Side-chain substitutions in a minibinder against the phosphohistidine phosphatase SixA

The target was SixA from Megasphaera, a phosphohistidine phosphatase, and the sequence used may represent one domain of it. The modelled site comprised an exposed strand edge, a neighbouring helix, and a largely hydrophobic surface involving the C-terminal region. All effects on binding described here, like the structures themselves, came from computational prediction, and none was measured at the bench.

Target sequence: MFQNFNIWKRGYMRIFIMRHGEATAATLDTADRQRGLSATGIQQAKQVGRLLEQYLKRESIRLWASPYKRSIETVAYLRTALPLALVGVHEAIATGNREKIERELLGASTEENVCIVGHIPYVNQWVQQWSGITLPFEPADMAVLTYLKKGDRAKGNMQLSVYISNGGCRWLLGKNI

Starting binder, 68 residues: MLEVKEVEKQTVSVDGFSVTVTGLEVKDKDADSKISNTMFVFEPNENGYIKPTYDPKTGKLTVKPVKQ

In silico complex, binder last:
């Protein structure tokens, strides 16, 4: 492996922050943790996976889910287009423990591409804290942040390099949608 | 079947500095669903990068180039 390259220090780390796909409605018979993806949420995850396949080409990626079913299923359907993706589950994604995520998922990573499939409001807060950017994060929305070589990894120096929107937020660079 | 196509490139310029946004759109050709995702790629360059600003009142995501 590349012992002379520190992925963190050279700014090669890309962090993919995704809100899980649309979940089924709450029912009296289903604990919140056990609510899965709706049919819409499944299609959202498959579509995002297909876009990621085009973006990543042959690069590997680590996909992290929270222990909630809707996050786990989102990762599973992302893998439809990313069959070689590595998968993990981490409780801090559900509890919003940013310092654990920074230490255990980002700082300890041997992968250049790390994806976290999480929940509001935490995904919004992490993107804001790592980049200074506020995003709405509708279901299945994804932001990809690139860590600057000269900056502090955890202190707002990351830039938005990719944004994936599923119908909720529109680009208006001089146009209406 | 999920079809992917390139969407129109957009260039944002200010003070002689510009940034190009490219995108890919995906939709399910075989589903009766209107679900579509678009991926926008921002390409920083030696002169700067893009800082988006979201306006919740309009649902607009506006980009501003930031010089380095």
């Amino acid at each position: 492996m590349f012992q002379n390259f520190n992925i963190w220090k050279r700014g090669y780390m890309r962090i993919f922050i995704m809100r899980h796909g649309e979940a089924t409605a709450a029912t009296l018979d289903t604990a919140d943790r056990q609510r899965g993806l709706s049919a819409t949420g499944i299609q959202q995850a498959k579509q995002v996976g297909r876009l990621l396949e085009q973006y990543l080409k042959r690069e590997s990626i680590r996909l992290w889910a929270s222990p909630y079913k809707r996050s786990i299923e989102t990762v599973a359907y992302l893998r439809t287009a990313l069959p070689l993706a590595l998968v993990g589950v981490h409780e801090a994604i559900a509890t919003g423990n940013r310092e654990k995520i920074e230490r255990e998922l980002l700082g300890a990573s041997t992968e250049e591409n790390v994806c976290i499939v999480g929940h509001i409001p935490y995904v919004n807060q992490w993107v804001q804290q790592w980049s200074g950017i506020t995003l709405p994060f509708e279901p299945a929305d994804m932001a990809v942040l690139t860590y600057l070589k000269k900056g502090d990894r955890a202190k707002g120096n990351m830039q938005l390099s990719v944004y994936i929107s599923n119908g909720g937020c529109r680009w208006l660079l001089g146009k209406n949608i | 079947m999920l079809e992917v196509k390139e969407v129109e490139k957009q260039t944002v310029s200010v003070d002689g500095f510009s940034v190009t946004v490219t995108g890919l759109e995906v939709k399910d050709k075989d589903a009766d669903s209107k679900i579509s995702n678009t991926m926008f790629v921002f390409e920083p360059n030696e002169n700067g990068y893009i800082k988006p600003t979201y306006d919740p009142k309009t649902g607009k995501l506006t980009v501003k180039p930031v010089k380095q």

In the starting model, the binder's third strand paired with the target strand running from S161 to S165. Binder strands 1 and 2 lay against the target helix carrying Q47, R50, L51 and Q54, while strands 4 and 5 reached target residues including I133, L135, L160 and W171. Each variant was made from and compared with the template, the best design up to that point. Substitutions always refer to the binder.

The first variant was V26->L + F40->I. Binder V26 lay against target Q47, R50 and L51, while F40 paired its backbone with target Y163 and touched target W171. Predicted affinity was essentially unchanged, and the template stayed. I40 kept both interactions, suggesting that an aromatic ring was dispensable here. L26 retained only target Q47, and binder L2 left the helix, although binder L24 picked up target L51.

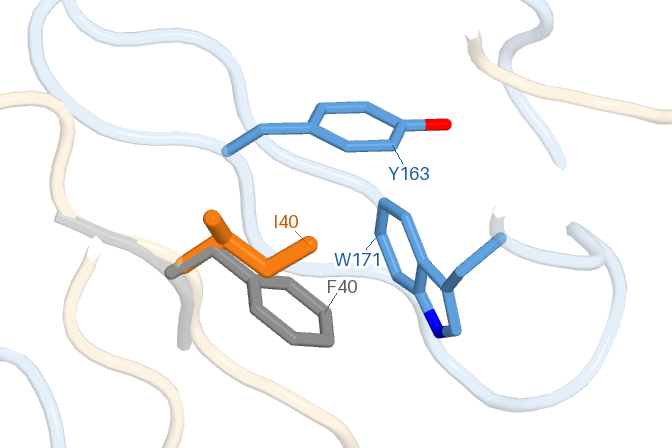
F40->I beside target Y163 and W171, with the old side chain gray, the new one orange and target residues blue. These views use one predicted model apiece and draw its polar contacts as dashes; a bond that most other predictions lack is treated as absent in the text.

In V4->I + Y49->K, the strand 1 valine had rested on target R50 and Q54, and the strand 4 tyrosine on target Q159. This was a far better predicted binder and became the template. I4 only grazed target L51 and Q54, and K49 met target L148. Elsewhere, binder L2 reached target L51 and binder D28 formed a salt bridge with target R50, while binder V26 lost some helix contacts. The gain may have reflected a reseating along the helix, but could not be assigned to either substitution.

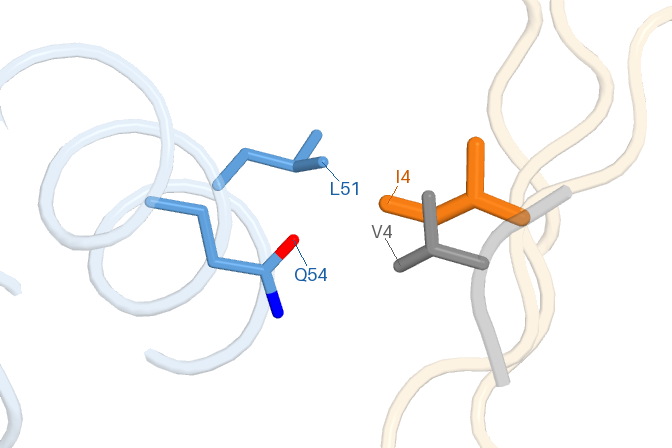
V4->I near target L51 and Q54, with the old binder laid onto the new pose.

N37->Q + L61->H altered strands 3 and 5. Binder N37 had hydrogen-bonded to target Q47 and leaned on target I164, and L61 had contacted target C169. Predicted affinity held about level, so neither substitution was kept. Q37 stayed on target I164 and bonded to target N166 instead, while H61 lay against target T134 and W171. Each position appeared to have traded its contacts for comparable ones.

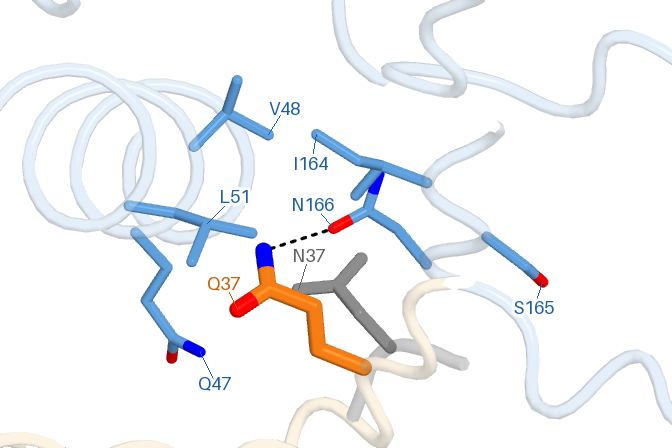
N37->Q among target Q47, I164, S165 and N166.

N37->S + L61->R replaced the same residues, the asparagine by target Q47 and I164 and the leucine by target C169. Predicted affinity decreased sharply. S37 hydrogen-bonded to target Q47 and N166 but no longer covered I164, and R61 merely brushed target I177. The binder shifted, parting its Y54 from target P136. Serine may have been too short to pack as the amides did, or charged arginine may have suited a mostly nonpolar patch less well than leucine or histidine.

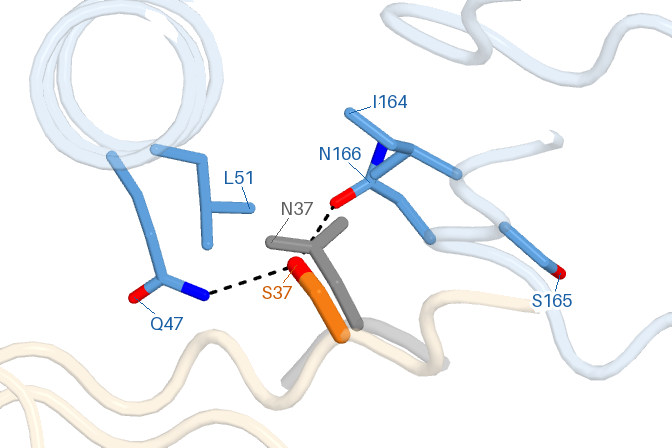
N37->S among target Q47, I164, S165 and N166.

K49->A + I50->L changed neighbours on strand 4. K49 had touched target L148, and I50 had both packed against target Q159 and bonded to it through its backbone. The variant was a comparable predicted binder, and the template was retained. Neither new residue held a steady target contact, though binder K51 gained a hydrogen bond to the backbone of target G156. The lysine at 49 therefore seemed unnecessary, hinting that the earlier gain came from I4 or from removing the tyrosine.

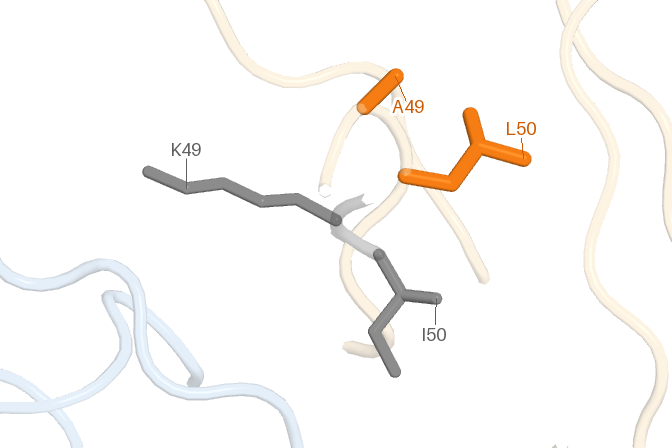
K49->A + I50->L, with the old binder laid onto the new pose and no target residue near enough to draw.

Next came M39->Y + K49->N, replacing a strand 3 methionine that sat on target V162 and the lysine beside target L148. The result was a much poorer predicted binder, which could not be placed reliably on the target. Since position 49 had tolerated alanine, the likelier cause was a rigid tyrosine ring in a space that had suited flexible methionine.

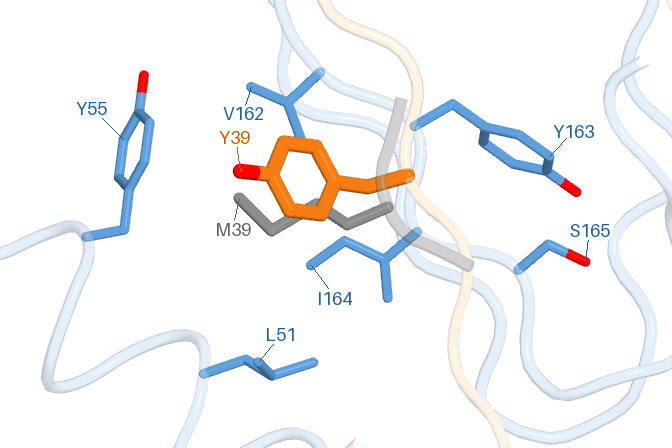
M39->Y amid target L51, Y55, V162 and I164.

In E8->A + F42->Y, the strand 1 glutamate had touched and hydrogen-bonded to target W171. F42, on strand 3, had covered target L160, S161 and V162 while pairing with the S161 backbone. Predicted affinity increased greatly, and both substitutions entered the template. A8 made no lasting contact, whereas Y42 preserved the phenylalanine's interactions and added target Y163. Binder L2 gained a backbone hydrogen bond to target R50, and the salt bridge from binder D28 disappeared. Broader coverage of the target strand plausibly helped, though removing the glutamate may also have mattered.

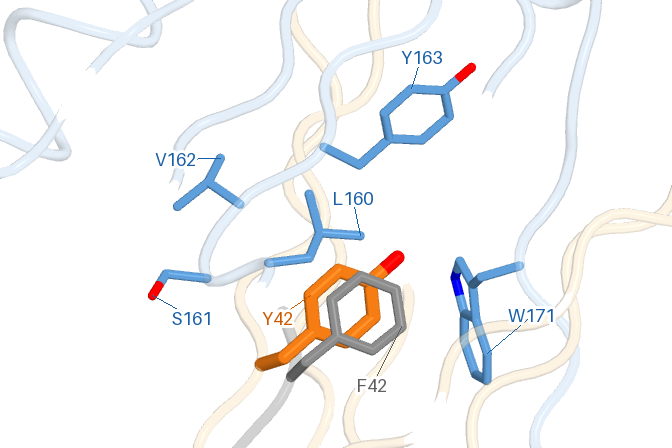
F42->Y beside target L160, S161, V162, Y163 and W171.

V21->W + L61->Y involved a strand 2 valine against target W171 and L173, and the strand 5 leucine, which now lay on target L135 and Y163 and paired with the backbone of target L172. A large decrease in predicted affinity followed, with no dependable docking arrangement. Both replacements were bulky aromatics, so either may have overfilled a space suited to a smaller residue.

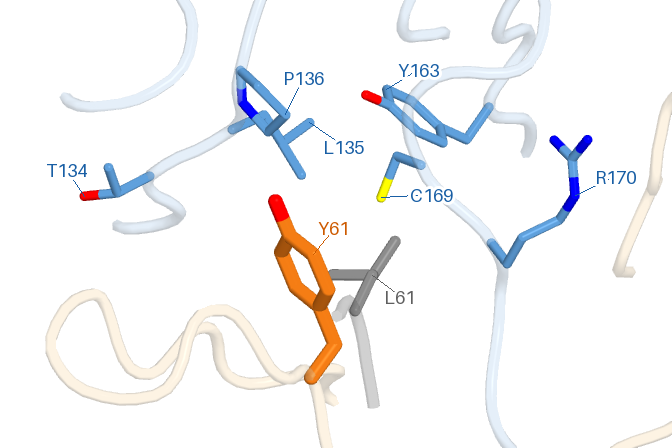
L61->Y, laid onto the earlier pose, near target L135, P136, Y163 and C169.

Q10->I + K64->D replaced a strand 1 glutamine resting on target W171 and L173 and a strand 5 lysine without a steady target partner. This variant was a far poorer predicted binder. The binder moved, I10 only skimmed target N176, and binder L2 exchanged its helix contacts for others. Branched isoleucine may have fitted worse than the longer glutamine, although an indirect effect of the charge reversal at 64 remained possible.

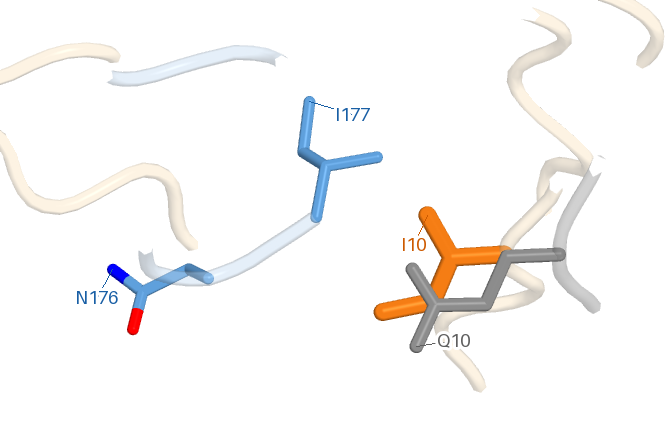
Q10->I near target N176 and I177, with the old binder laid onto the new pose.

In D28->A + T38->I, the strand 2 aspartate had lightly touched target Q43 and Q47, and the strand 3 threonine had paired with the backbone of target S165. Predicted affinity decreased steeply, and the binder's position became uncertain. The contacts did not explain this, since isoleucine can make the same backbone bonds and generally suits strands.

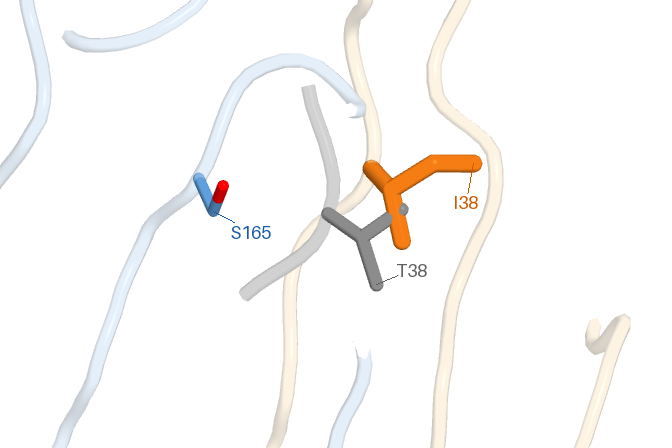
T38->I, laid onto the earlier pose, opposite target S165.

M39->N + P52->V changed the methionine, now nestled among target L51, Y55, V162 and I164, and a strand 4 proline against target I133 and L160. It gave a much poorer predicted binder with no well-defined complex. Short, polar asparagine would be expected to leave the hydrophobic pocket underfilled, but losing the proline could also have contributed.

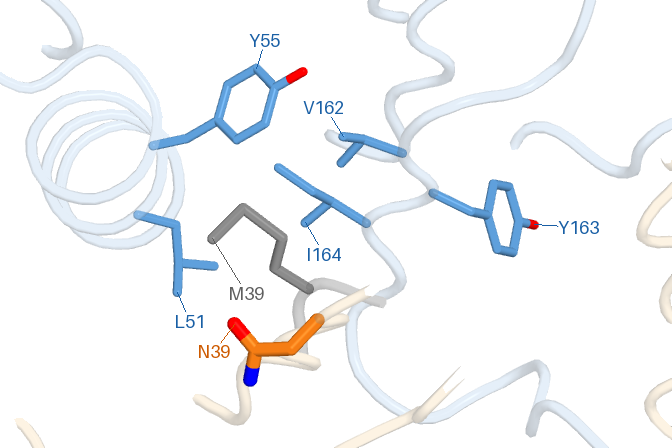
M39->N, laid onto the earlier pose, amid target L51, Y55, V162 and I164.

For A31->K + V63->D, the loop alanine had scarcely reached target Q43, while the strand 5 valine had paired with the backbone of target L172 and packed against L173. Predicted affinity decreased greatly, and no trustworthy placement emerged. Aspartate was the more probable cause, because it favors strands poorly and would put a charge against a leucine.

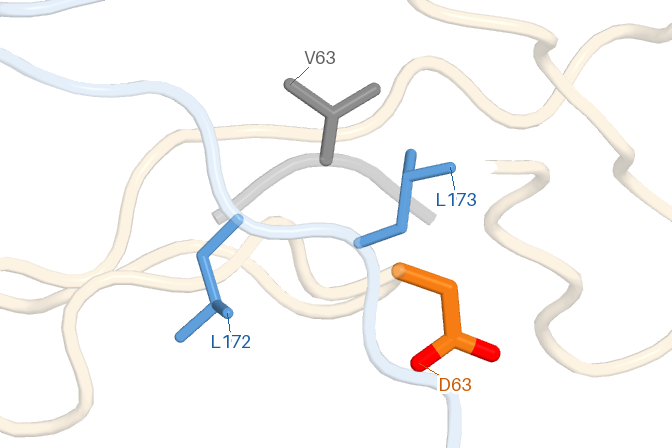
V63->D, laid onto the earlier pose, beside target L172 and L173.

V26->R + K27->Y altered adjacent strand 2 residues. V26 had faced target Q47, R50 and L51, whereas K27 had no consistent contact. The pair made a far poorer predicted binder, without a settled position on the target. Arginine may have crowded the helix and been repelled by target R50, though its effect was not separated from the tyrosine's.

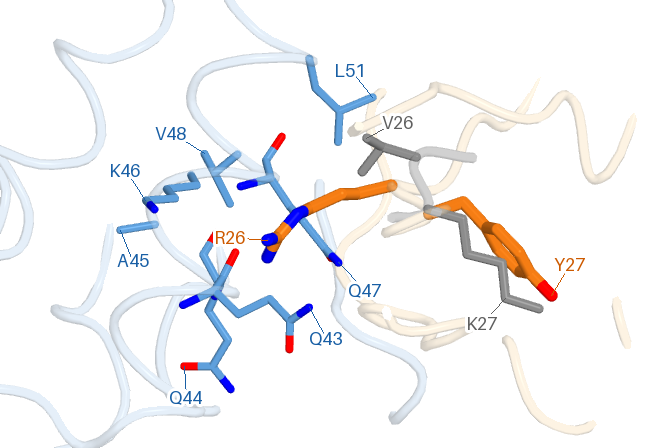
V26->R + K27->Y, laid onto the earlier pose, along target Q43, K46, Q47 and L51.

I35->L + Q68->A changed two loop residues. I35 had contacted target T40 and Q43, with its backbone bonded to target Q47, and the terminal Q68 had touched target L148. There was a large decrease in predicted affinity. In the shifted complex, L35 lay on target Q43 and Q44, A68 had no stable partner, and binder residues 35 and 37 both lost their backbone bonds to target Q47. The altered branching may have displaced the loop, although the lost terminal contact could have counted too.

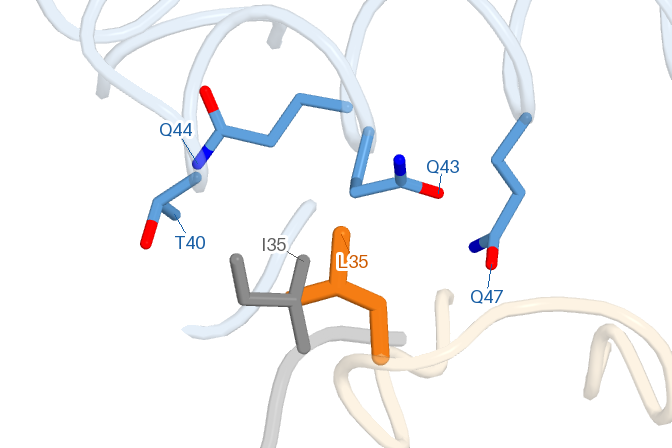
I35->L near target T40, Q43, Q44 and Q47.

In L2->V + F40->Y, the strand 1 leucine had lain along target K46, Q47 and R50, and F40 had engaged target W171 and the Y163 backbone. The variant proved a much poorer predicted binder. V2 kept the leucine's contacts, but the binder slid, and Y40 left target W171 and paired with target S165 in place of Y163. Since isoleucine had been tolerated at 40, the added polar hydroxyl may have pushed the strand out of register.

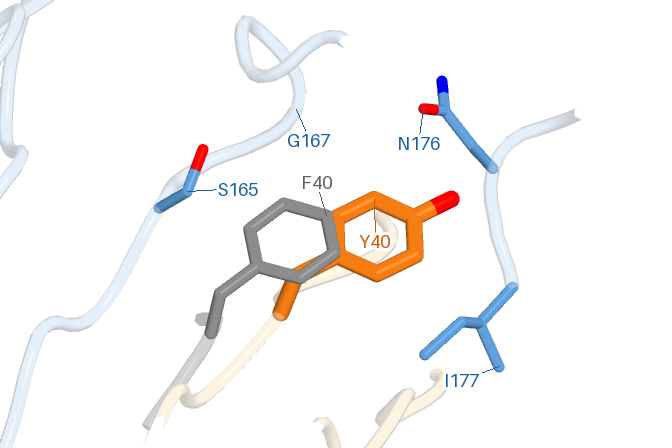
F40->Y near target S165, G167, N176 and I177, with the old binder laid onto the new pose.

V26->L + P52->V replaced the valine against target Q47, R50 and L51 and the proline against target I133 and L160. Predicted affinity decreased heavily, and the complex could not be modelled with confidence. Leucine at 26 had been tolerated in an earlier template, whereas both variants containing valine at 52 fared badly. This pointed, without proof, to a role for proline's compact ring or its constraint on the backbone.

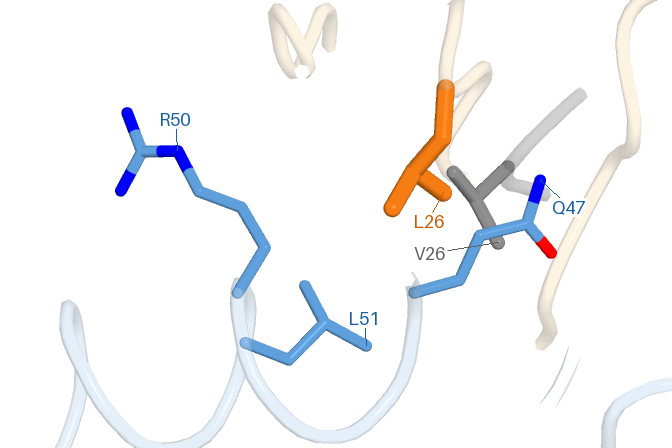
V26->L beside target Q47, R50 and L51.

The best design overall carried V4->I + E8->A + F42->Y + Y49->K. It was a far better predicted binder than the start, with a confidently modelled interface.

Final sequence: MLEIKEVAKQTVSVDGFSVTVTGLEVKDKDADSKISNTMFVYEPNENGKIKPTYDPKTGKLTVKPVKQ

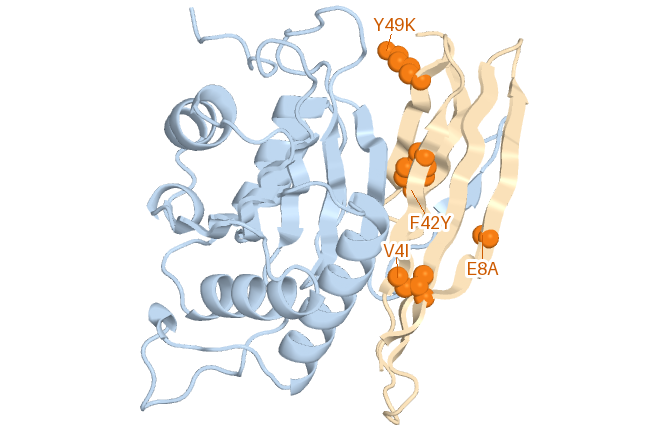
The final complex, with the target pale blue, the binder pale orange and side chains differing from the start as orange spheres.

The predictions favored a binder that paired its residues 38, 40 and 42 with target S165, Y163 and S161, and its residues 61 and 63 with target L172. Along strand 3, they favored an amide at 37, threonine at 38, flexible methionine in the hydrophobic pocket at 39, a nonpolar side chain at 40, and tyrosine at 42, which arrived together with alanine at 8. Aliphatic residues at binder positions 2, 4, 26 and 35 covered the target helix, with isoleucine at 4 and 35 in the best design. Binder Q10, V21 and V63 covered the surface around target L173, while binder P52 and L61 met target I133 and L135, respectively. Binder positions 49 and 50 appeared more forgiving.

Because substitutions always came in pairs, each warning remained an inference. The predictions argued against charge at binder positions 26, 61 and 63, large aromatics at 21, 39 and 61, a short polar residue at 39, a hydroxyl on the ring at 40, and valine at 52. Overall, they favored intact strand pairing flanked by closely fitting, mostly nonpolar side chains.